Student: The target is small ribosomal subunit protein bS6 from Katanobacteria: MCYNHSDMTKQYELLVIGDQEVEESQFIDDVSAVLLDHAAEINKKSVWGLRTLAYPIKKKNQGRYILFEFESKSPKQIEEIVKGLRIIEAILRFSVVSVKSK

The starting binder is this nanobody: QVQLQESGGGLVQAGGSLRLSCAASGSTSSIDAMGWYRQAPGKEREFVAGIIGGSFPEYADSVKGRFTISRDNDTVYLQMNSLKPEDTAVYYCAALSRGDFRRPGEVDYWGQGTQVTVSS

How does it sit on the target?

Tutor: All structures and outcomes here are computed, with no experiment behind them. Numbering runs sequentially along each chain, with no antibody scheme.

In the binder's CDR1, Asp32 forms a salt bridge with target Lys44. The binder's Asp32, Ala33, Ile52 and Leu96 gather around target Trp48. In CDR2, Gly54 and Ser55 hydrogen-bond to target Glu13, while Phe56 lies across strand residues that include the target's Leu15, Leu67 and Val97. The binder's Glu58 and, in CDR3, Asp100 both pair with target Arg51.

Student: Is predicted binding diminished in the Ala33Gly mutant?

Tutor: No, it is enhanced, and this becomes the best design so far. The alanine's methyl group rests against target Trp48, whereas glycine hardly reaches the ring. Elsewhere, binder Arg102 gains a hydrogen bond to the backbone of target Thr52. Removing the methyl may give the loops room to settle.

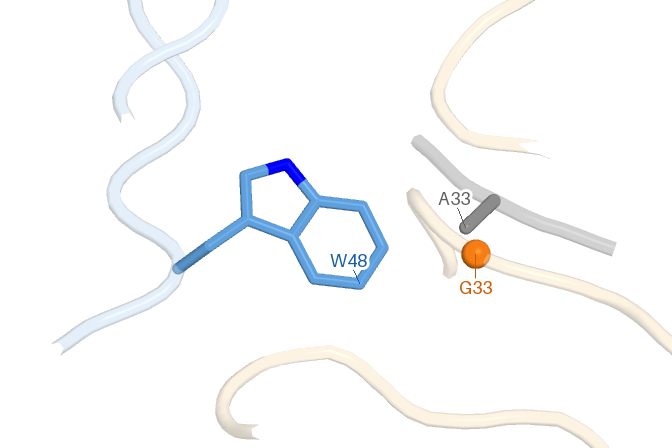
Ala33Gly beside target Trp48, with the old side chain in gray, the new in orange and the target's residues in blue. Dashes in these pictures mark polar contacts in a single prediction; the text goes by what most predictions agree on, which may be fewer bonds.

Student: Can Asp32Ser + Gly54Leu + Arg98Gly out-bind that design in the predictions?

Tutor: Yes, it can, so all three edits carry forward. Ser32 stays against target Trp48 but gives up the aspartate's bonds to target Lys44 and Ser46. Leu54 keeps the backbone hydrogen bond to target Glu13 and adds packing against it and target Val99. Gly98 loses the arginine's salt bridge to target Glu24 and most of its contact with Trp48, and binder Arg102's new bond goes too. The leucine's packing may outweigh these losses, but no edit can be credited separately.

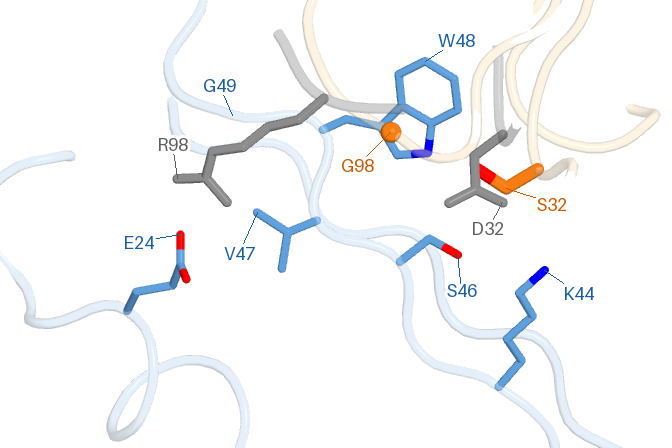
Asp32Ser and Arg98Gly with target Glu24, Lys44, Ser46 and Trp48.

Student: Is Ser32Leu + Ile52Asp + Phe101Trp expected to bind less well than the best design so far?

Tutor: Yes, far less well, and it has no reliable modelled placement. All three original residues lean on target Trp48, and Ile52 also meets target Leu67. Burying a charge there is plausibly costly, though the two bulkier replacements could also crowd the site.

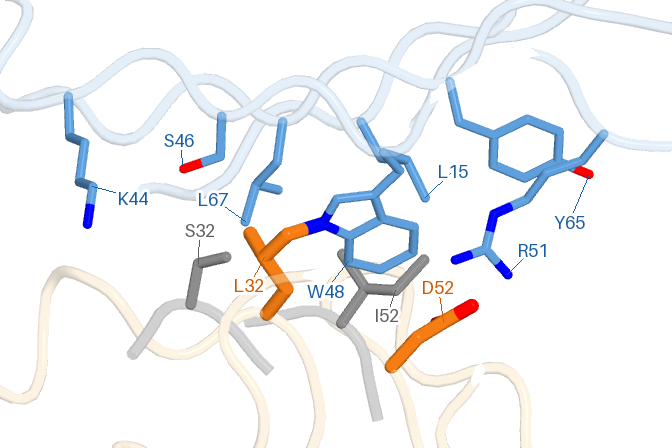
Ser32Leu and Ile52Asp with target Leu15, Trp48, Tyr65 and Leu67.

Student: Does Ser29Gln diminish computed binding?

Tutor: No, it is about the same, and the serine stays. This CDR1 position hydrogen-bonds to target Lys44 through its backbone, which glutamine supplies equally well.

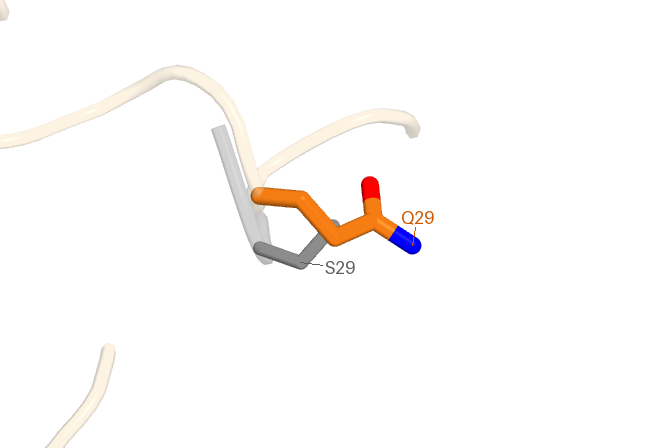
Ser29Gln, with no target residue near enough to be drawn.

Student: Can Ser32Lys + Phe56Tyr + Glu58Gln out-bind the best design so far?

Tutor: No, it is predicted to fall far short, with no dependable binding arrangement. Glutamine removes the charge that pairs with target Arg51, tyrosine brings a hydroxyl to Phe56's largely nonpolar patch, and lysine puts a long, charged chain beside target Trp48. Any of these could be responsible.

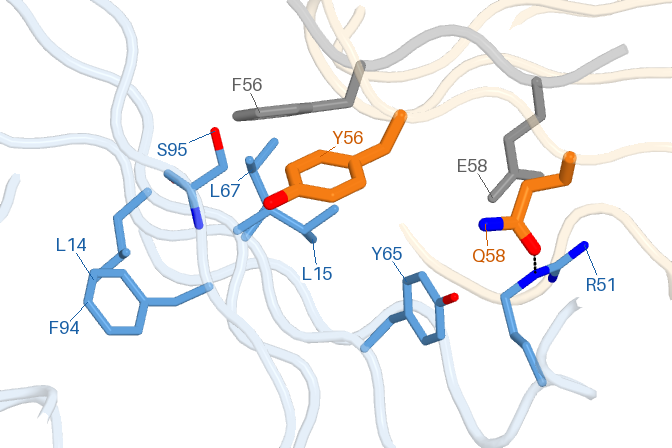
Phe56Tyr and Glu58Gln with target Leu15, Arg51, Leu67 and Ser95.

Student: Does Leu54Ser + Gly98Arg + Phe101Tyr bind less well in the predictions?

Tutor: No, it is predicted to bind far better, and it becomes the best design so far. Ser54 trades the leucine's packing for a side-chain hydrogen bond to target Glu13, a hydroxyl being a natural partner for a carboxylate. Arg98 recovers its salt bridge to target Glu24 and its contact with target Trp48, against which Tyr101 sits as the phenylalanine does. Binder Ile52 now also reaches target Leu15 and Tyr65, and binder Arg102 bonds to target Thr52 again. The gain belongs to the three edits as a set.

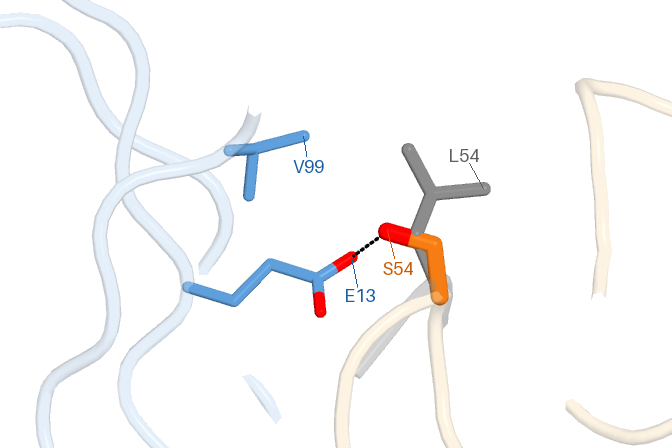
Leu54Ser with target Glu13 and Val99.

Student: Is modelled binding diminished in the Gly33Trp mutant?

Tutor: Yes, greatly. Despite its size, the tryptophan only grazes target Trp48. Binder Tyr101 gains contacts with target Arg51, but binder Ile52 leaves target Tyr65 and binder Arg102 loses its bond to target Thr52. Since glycine also beats alanine, bulk at position 33 seems to disturb the neighbouring loops.

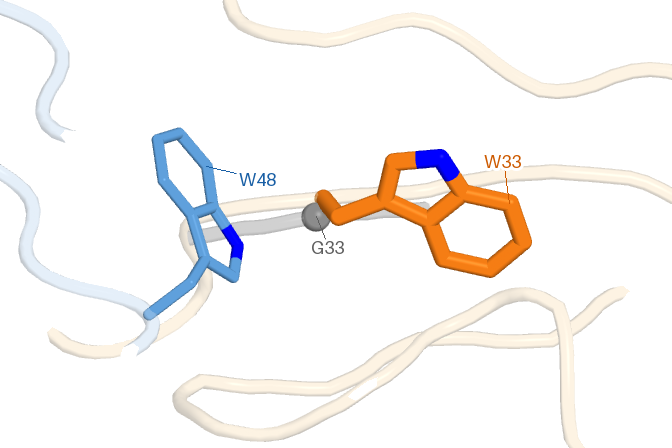
Gly33Trp beside target Trp48.

Student: Can Gly33Ala + Ser54Arg + Arg102Phe out-bind the best design so far?

Tutor: No, its computed binding falls far short. Ala33 rests on target Trp48 again, Arg54 exchanges the side-chain bond to target Glu13 for one to the backbone of target Lys100, and Phe102 loses the bond to target Thr52. The binder shifts, and its Arg98 parts from target Glu24 and Trp48. Alanine alone is already less favorable than glycine, but its share of this loss is unknown.

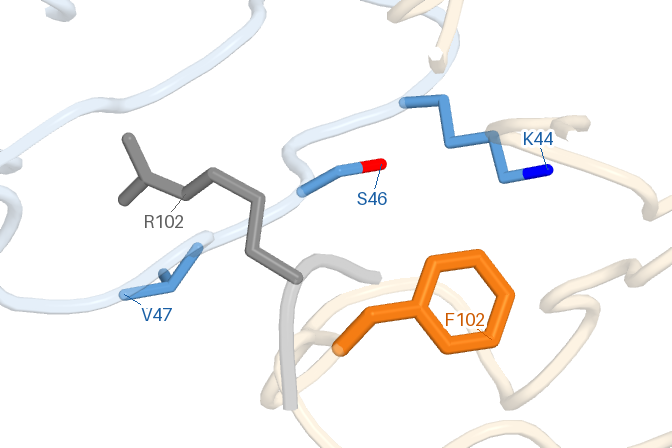
Arg102Phe with target Lys44, Ser46 and Val47, the previous binder overlaid on the mutant's pose.

Student: Is Ser29Thr + Ile31Thr + Arg102Tyr predicted to bind less well?

Tutor: Yes, much less well. Thr29 keeps its backbone bond to target Lys44, but Thr31 loses the one that Ile31 makes to the same lysine. Tyr102 only brushes target Arg51 and lacks the bond to target Thr52. Anchoring thus appears to loosen in both CDR1 and CDR3.

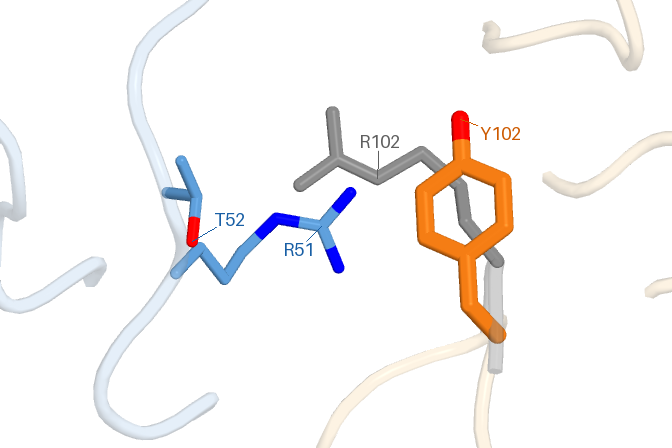
Arg102Tyr with target Arg51 and Thr52.

Student: Does Arg102Trp alone diminish expected binding?

Tutor: Yes, sharply. Binder Arg102 lies near target Arg51, so replacing it removes a likely repulsion, but also the hydrogen bond to the backbone of target Thr52. Binder Ile52 loses target Leu15 and Tyr65, and binder Arg98 loses its salt bridge. A flexible hydrogen-bond donor apparently suits this spot better than a large ring, despite the neighbouring positive charge.

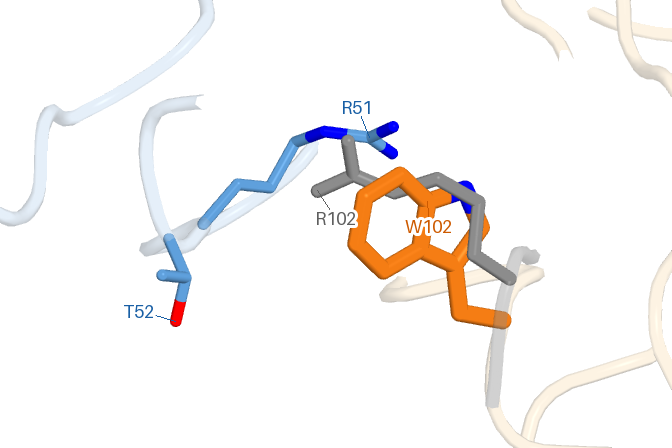
Arg102Trp with target Arg51 and Thr52.

Student: Can Ser32Asp + Gly33Ala + Tyr101Phe out-bind the best design so far?

Tutor: No, it falls far short in the predictions. These edits restore starting residues: Asp32 regains its bonds to target Lys44 and Ser46, and Ala33 its contact with target Trp48. But Phe101 leaves that ring, and binder Ile31 and Arg102 lose their hydrogen bonds. An added salt bridge does not guarantee a better interface.

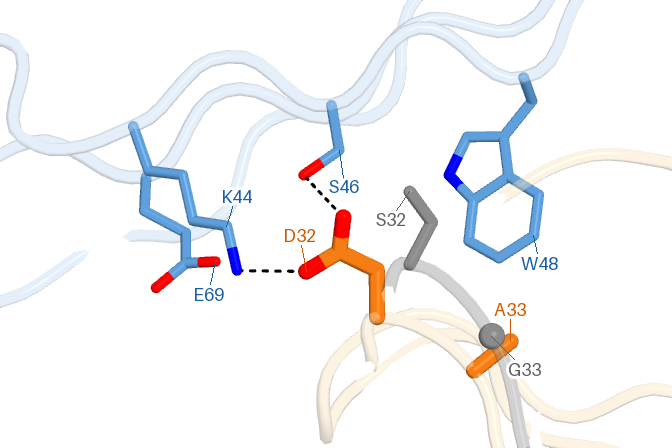
Ser32Asp and Gly33Ala with target Lys44, Ser46, Trp48 and Glu69.

Student: Does Ser29Tyr + Arg98Asp + Gly99Leu bind less well, as modelled?

Tutor: Yes, far less well. Tyr29 retains its backbone bond. With its charge reversed, position 98 abandons target Glu24 for target Lys44 and Ser46, while Leu99 loses the glycine's backbone-to-backbone hydrogen bond with target Trp48. The binder moves, and its Asp100 separates from target Arg51. Glycine may permit a loop shape that leucine resists.

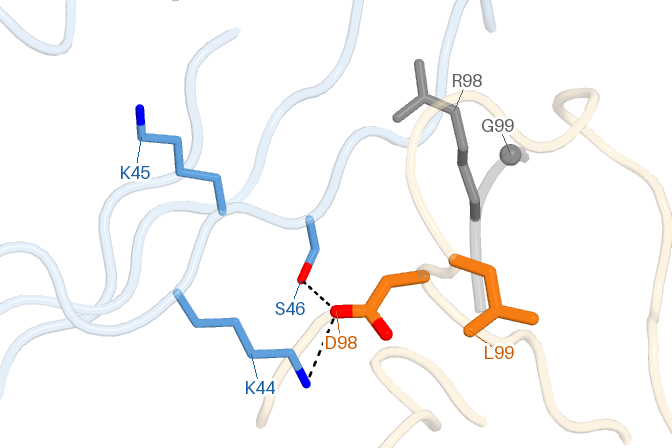
Arg98Asp and Gly99Leu with target Lys44, Lys45 and Ser46, the previous binder overlaid on the mutant's pose.

Student: Is predicted binding diminished by Ile52Asp + Phe56Arg + Gly99Ala?

Tutor: Yes, severely, and no trustworthy complex emerges. Binder Ile52 and Phe56 both cover target Leu15 and Leu67, so two charges probably spoil that hydrophobic contact. Alanine might also strain the backbone where Gly99 bonds to target Trp48.

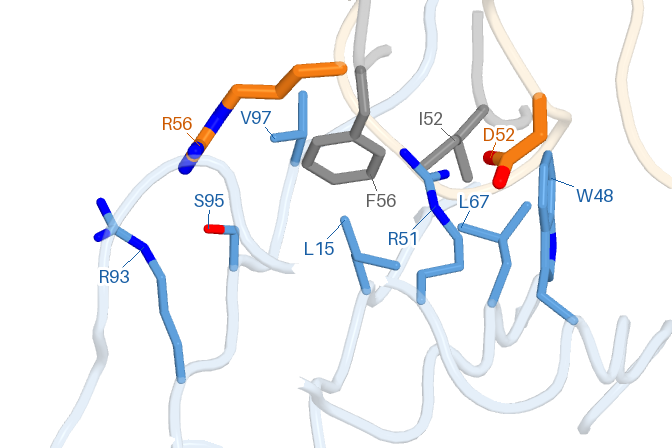
Phe56Arg and Ile52Asp, overlaid on the earlier pose, with target Leu15, Trp48, Leu67 and Val97.

Student: Can Phe56Trp out-bind the best design so far?

Tutor: No, the prediction is roughly a tie, so phenylalanine stays. Tryptophan covers the same target residues, Glu13, Leu15, Leu67, Ser95 and Val97, although some packing elsewhere disappears, including that of binder Leu96 and Arg98 against target Trp48. The patch seems to accept a larger ring without rewarding it.

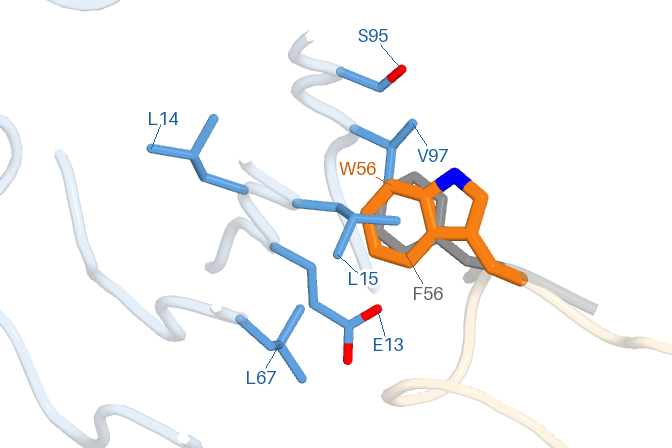
Phe56Trp with target Glu13, Leu15, Leu67, Ser95 and Val97.

Student: Is Gly53Ile + Ser97Tyr + Arg103His expected to bind less well?

Tutor: Yes, far less well, and its position on the target is uncertain. Binder Gly53 and Ser97 are small and only skim the target, so large replacements may not fit. Histidine may also fail to reproduce Arg103's hydrogen bond to target Thr52.

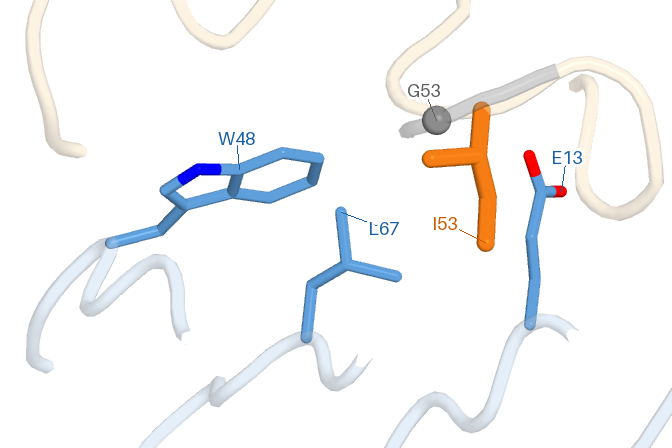
Gly53Ile with target Glu13, Trp48 and Leu67.

Student: Is computed binding diminished in Ser54Leu + Ser55Ala + Arg102Pro?

Tutor: Yes, greatly. Both serine hydroxyl bonds to target Glu13 vanish, though the backbone bonds remain, and Pro102 makes no lasting contact. The binder shifts, losing its Arg98 salt bridge and its Gly99 bond to target Trp48. Proline may distort CDR3; Leu54 is hard to blame alone, since it also appears in an earlier improvement.

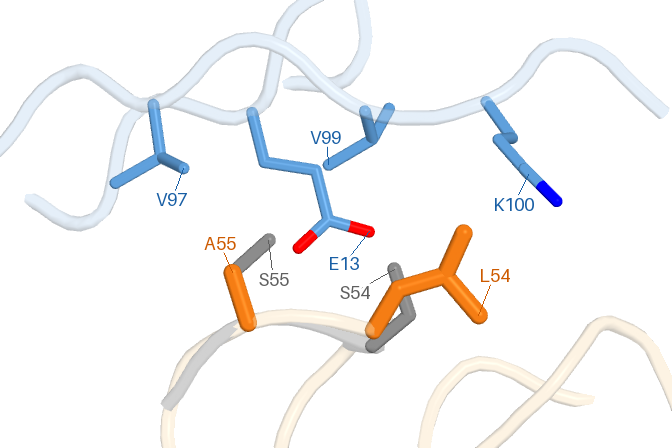
Ser55Ala and Ser54Leu with target Glu13, Val97, Val99 and Lys100.

Student: Can Ser55Pro + Leu96Ile + Arg103Glu out-bind the best design so far?

Tutor: No, it is predicted to fall far short and cannot be placed with confidence. Proline lacks both the hydroxyl and the backbone NH that Ser55 can offer target Glu13. Isoleucine changes the shape against target Trp48, and glutamate reverses the charge beside target Thr52. Their effects cannot be separated.

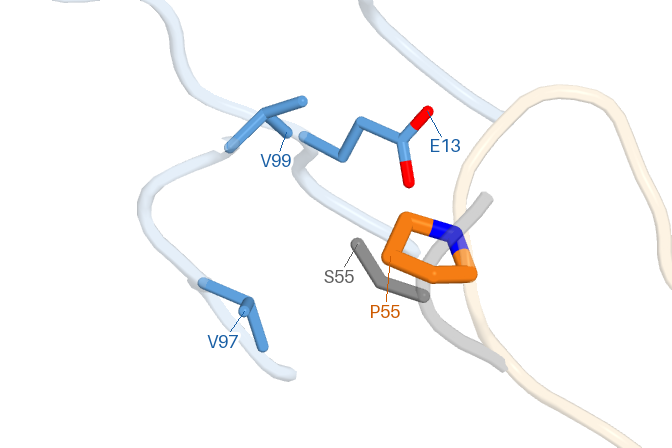
Ser55Pro, overlaid on the earlier pose, with target Glu13, Val97 and Val99.

Student: Does Ser29Ala + Ser54Gln + Glu58Phe bind less well in the predictions?

Tutor: Yes, much less well. Ala29 keeps its backbone bond, but Gln54 lies against target Glu13 without the serine's side-chain bond, and Phe58 replaces the salt bridge to target Arg51 with packing. Binder Asp74 gains a salt bridge to target Lys102, while binder Ile31 and Arg98 lose their polar links. Packing seems a poor substitute for bonding to these charged partners.

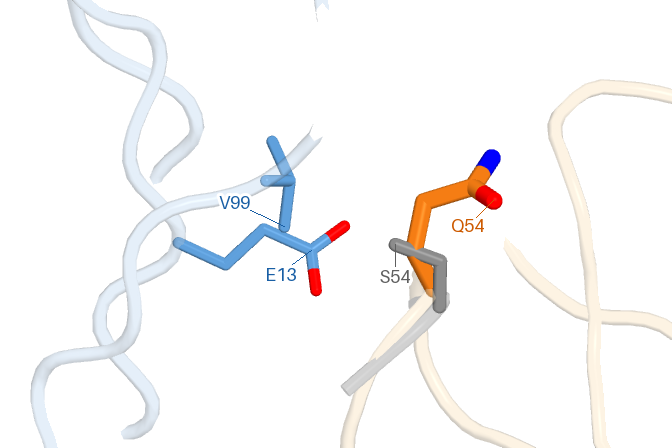
Ser54Gln with target Glu13 and Val99.

Student: Is modelled binding diminished by Gly33Asp + Ser55Leu + Arg102Lys?

Tutor: Yes, by a wide margin, with no convincing fit. Aspartate adds size and charge beside target Trp48, leucine has no hydroxyl for target Glu13, and lysine keeps the arginine's charge but perhaps not its bond to target Thr52. Each is a plausible cause.

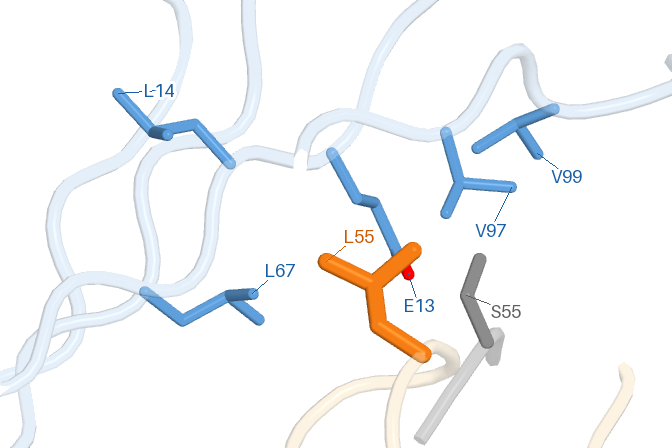
Ser55Leu, overlaid on the earlier pose, with target Glu13, Leu67, Val97 and Val99.

Student: Which design is best overall?

Tutor: The one produced by Leu54Ser + Gly98Arg + Phe101Tyr. It differs from the start by Asp32Ser + Ala33Gly + Gly54Ser + Phe101Tyr and is predicted to bind far better, with a confidently modelled interface. Its sequence is: QVQLQESGGGLVQAGGSLRLSCAASGSTSSISGMGWYRQAPGKEREFVAGIIGSSFPEYADSVKGRFTISRDNDTVYLQMNSLKPEDTAVYYCAALSRGDYRRPGEVDYWGQGTQVTVSS

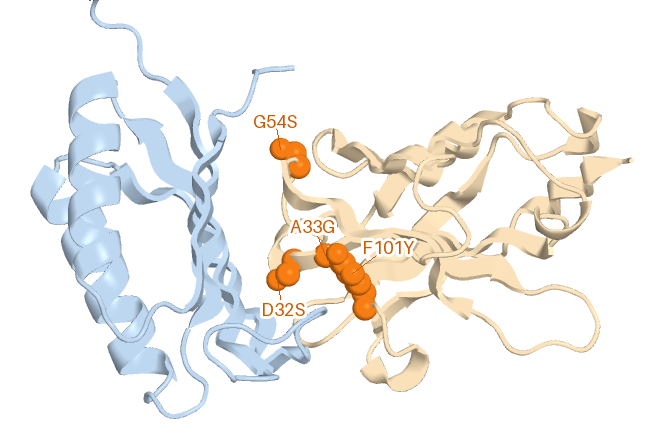
The whole final complex, with the target in pale blue, the binder in pale orange and the side chains that differ from the start as orange spheres.

Student: So what does this target want from a binder?

Tutor: The predictions favor a hydrophobic centre, with binder Ile52 and an aromatic at 56, phenylalanine or tryptophan, covering target Leu15 and Leu67. Around target Trp48 they favor the binder's Ser32, Leu96, Arg98 and Tyr101, with Gly33 leaving room and Gly99 bonding through its backbone.

Polar anchors surround that centre: binder Ser54 and Ser55 for target Glu13, binder Glu58 and Asp100 for target Arg51, binder Arg98 for target Glu24, and binder Arg102 and Arg103 for target Thr52. CDR1 holds target Lys44 through its backbone at 29 and 31.

The clearest things to avoid are bulk at binder position 33 and a large ring replacing Arg102. On the weaker evidence of combined edits, the predictions also disfavor charges at 52 and 56, larger residues at glycines 53 and 99, and loss of the CDR2 hydroxyls or the acid at 58.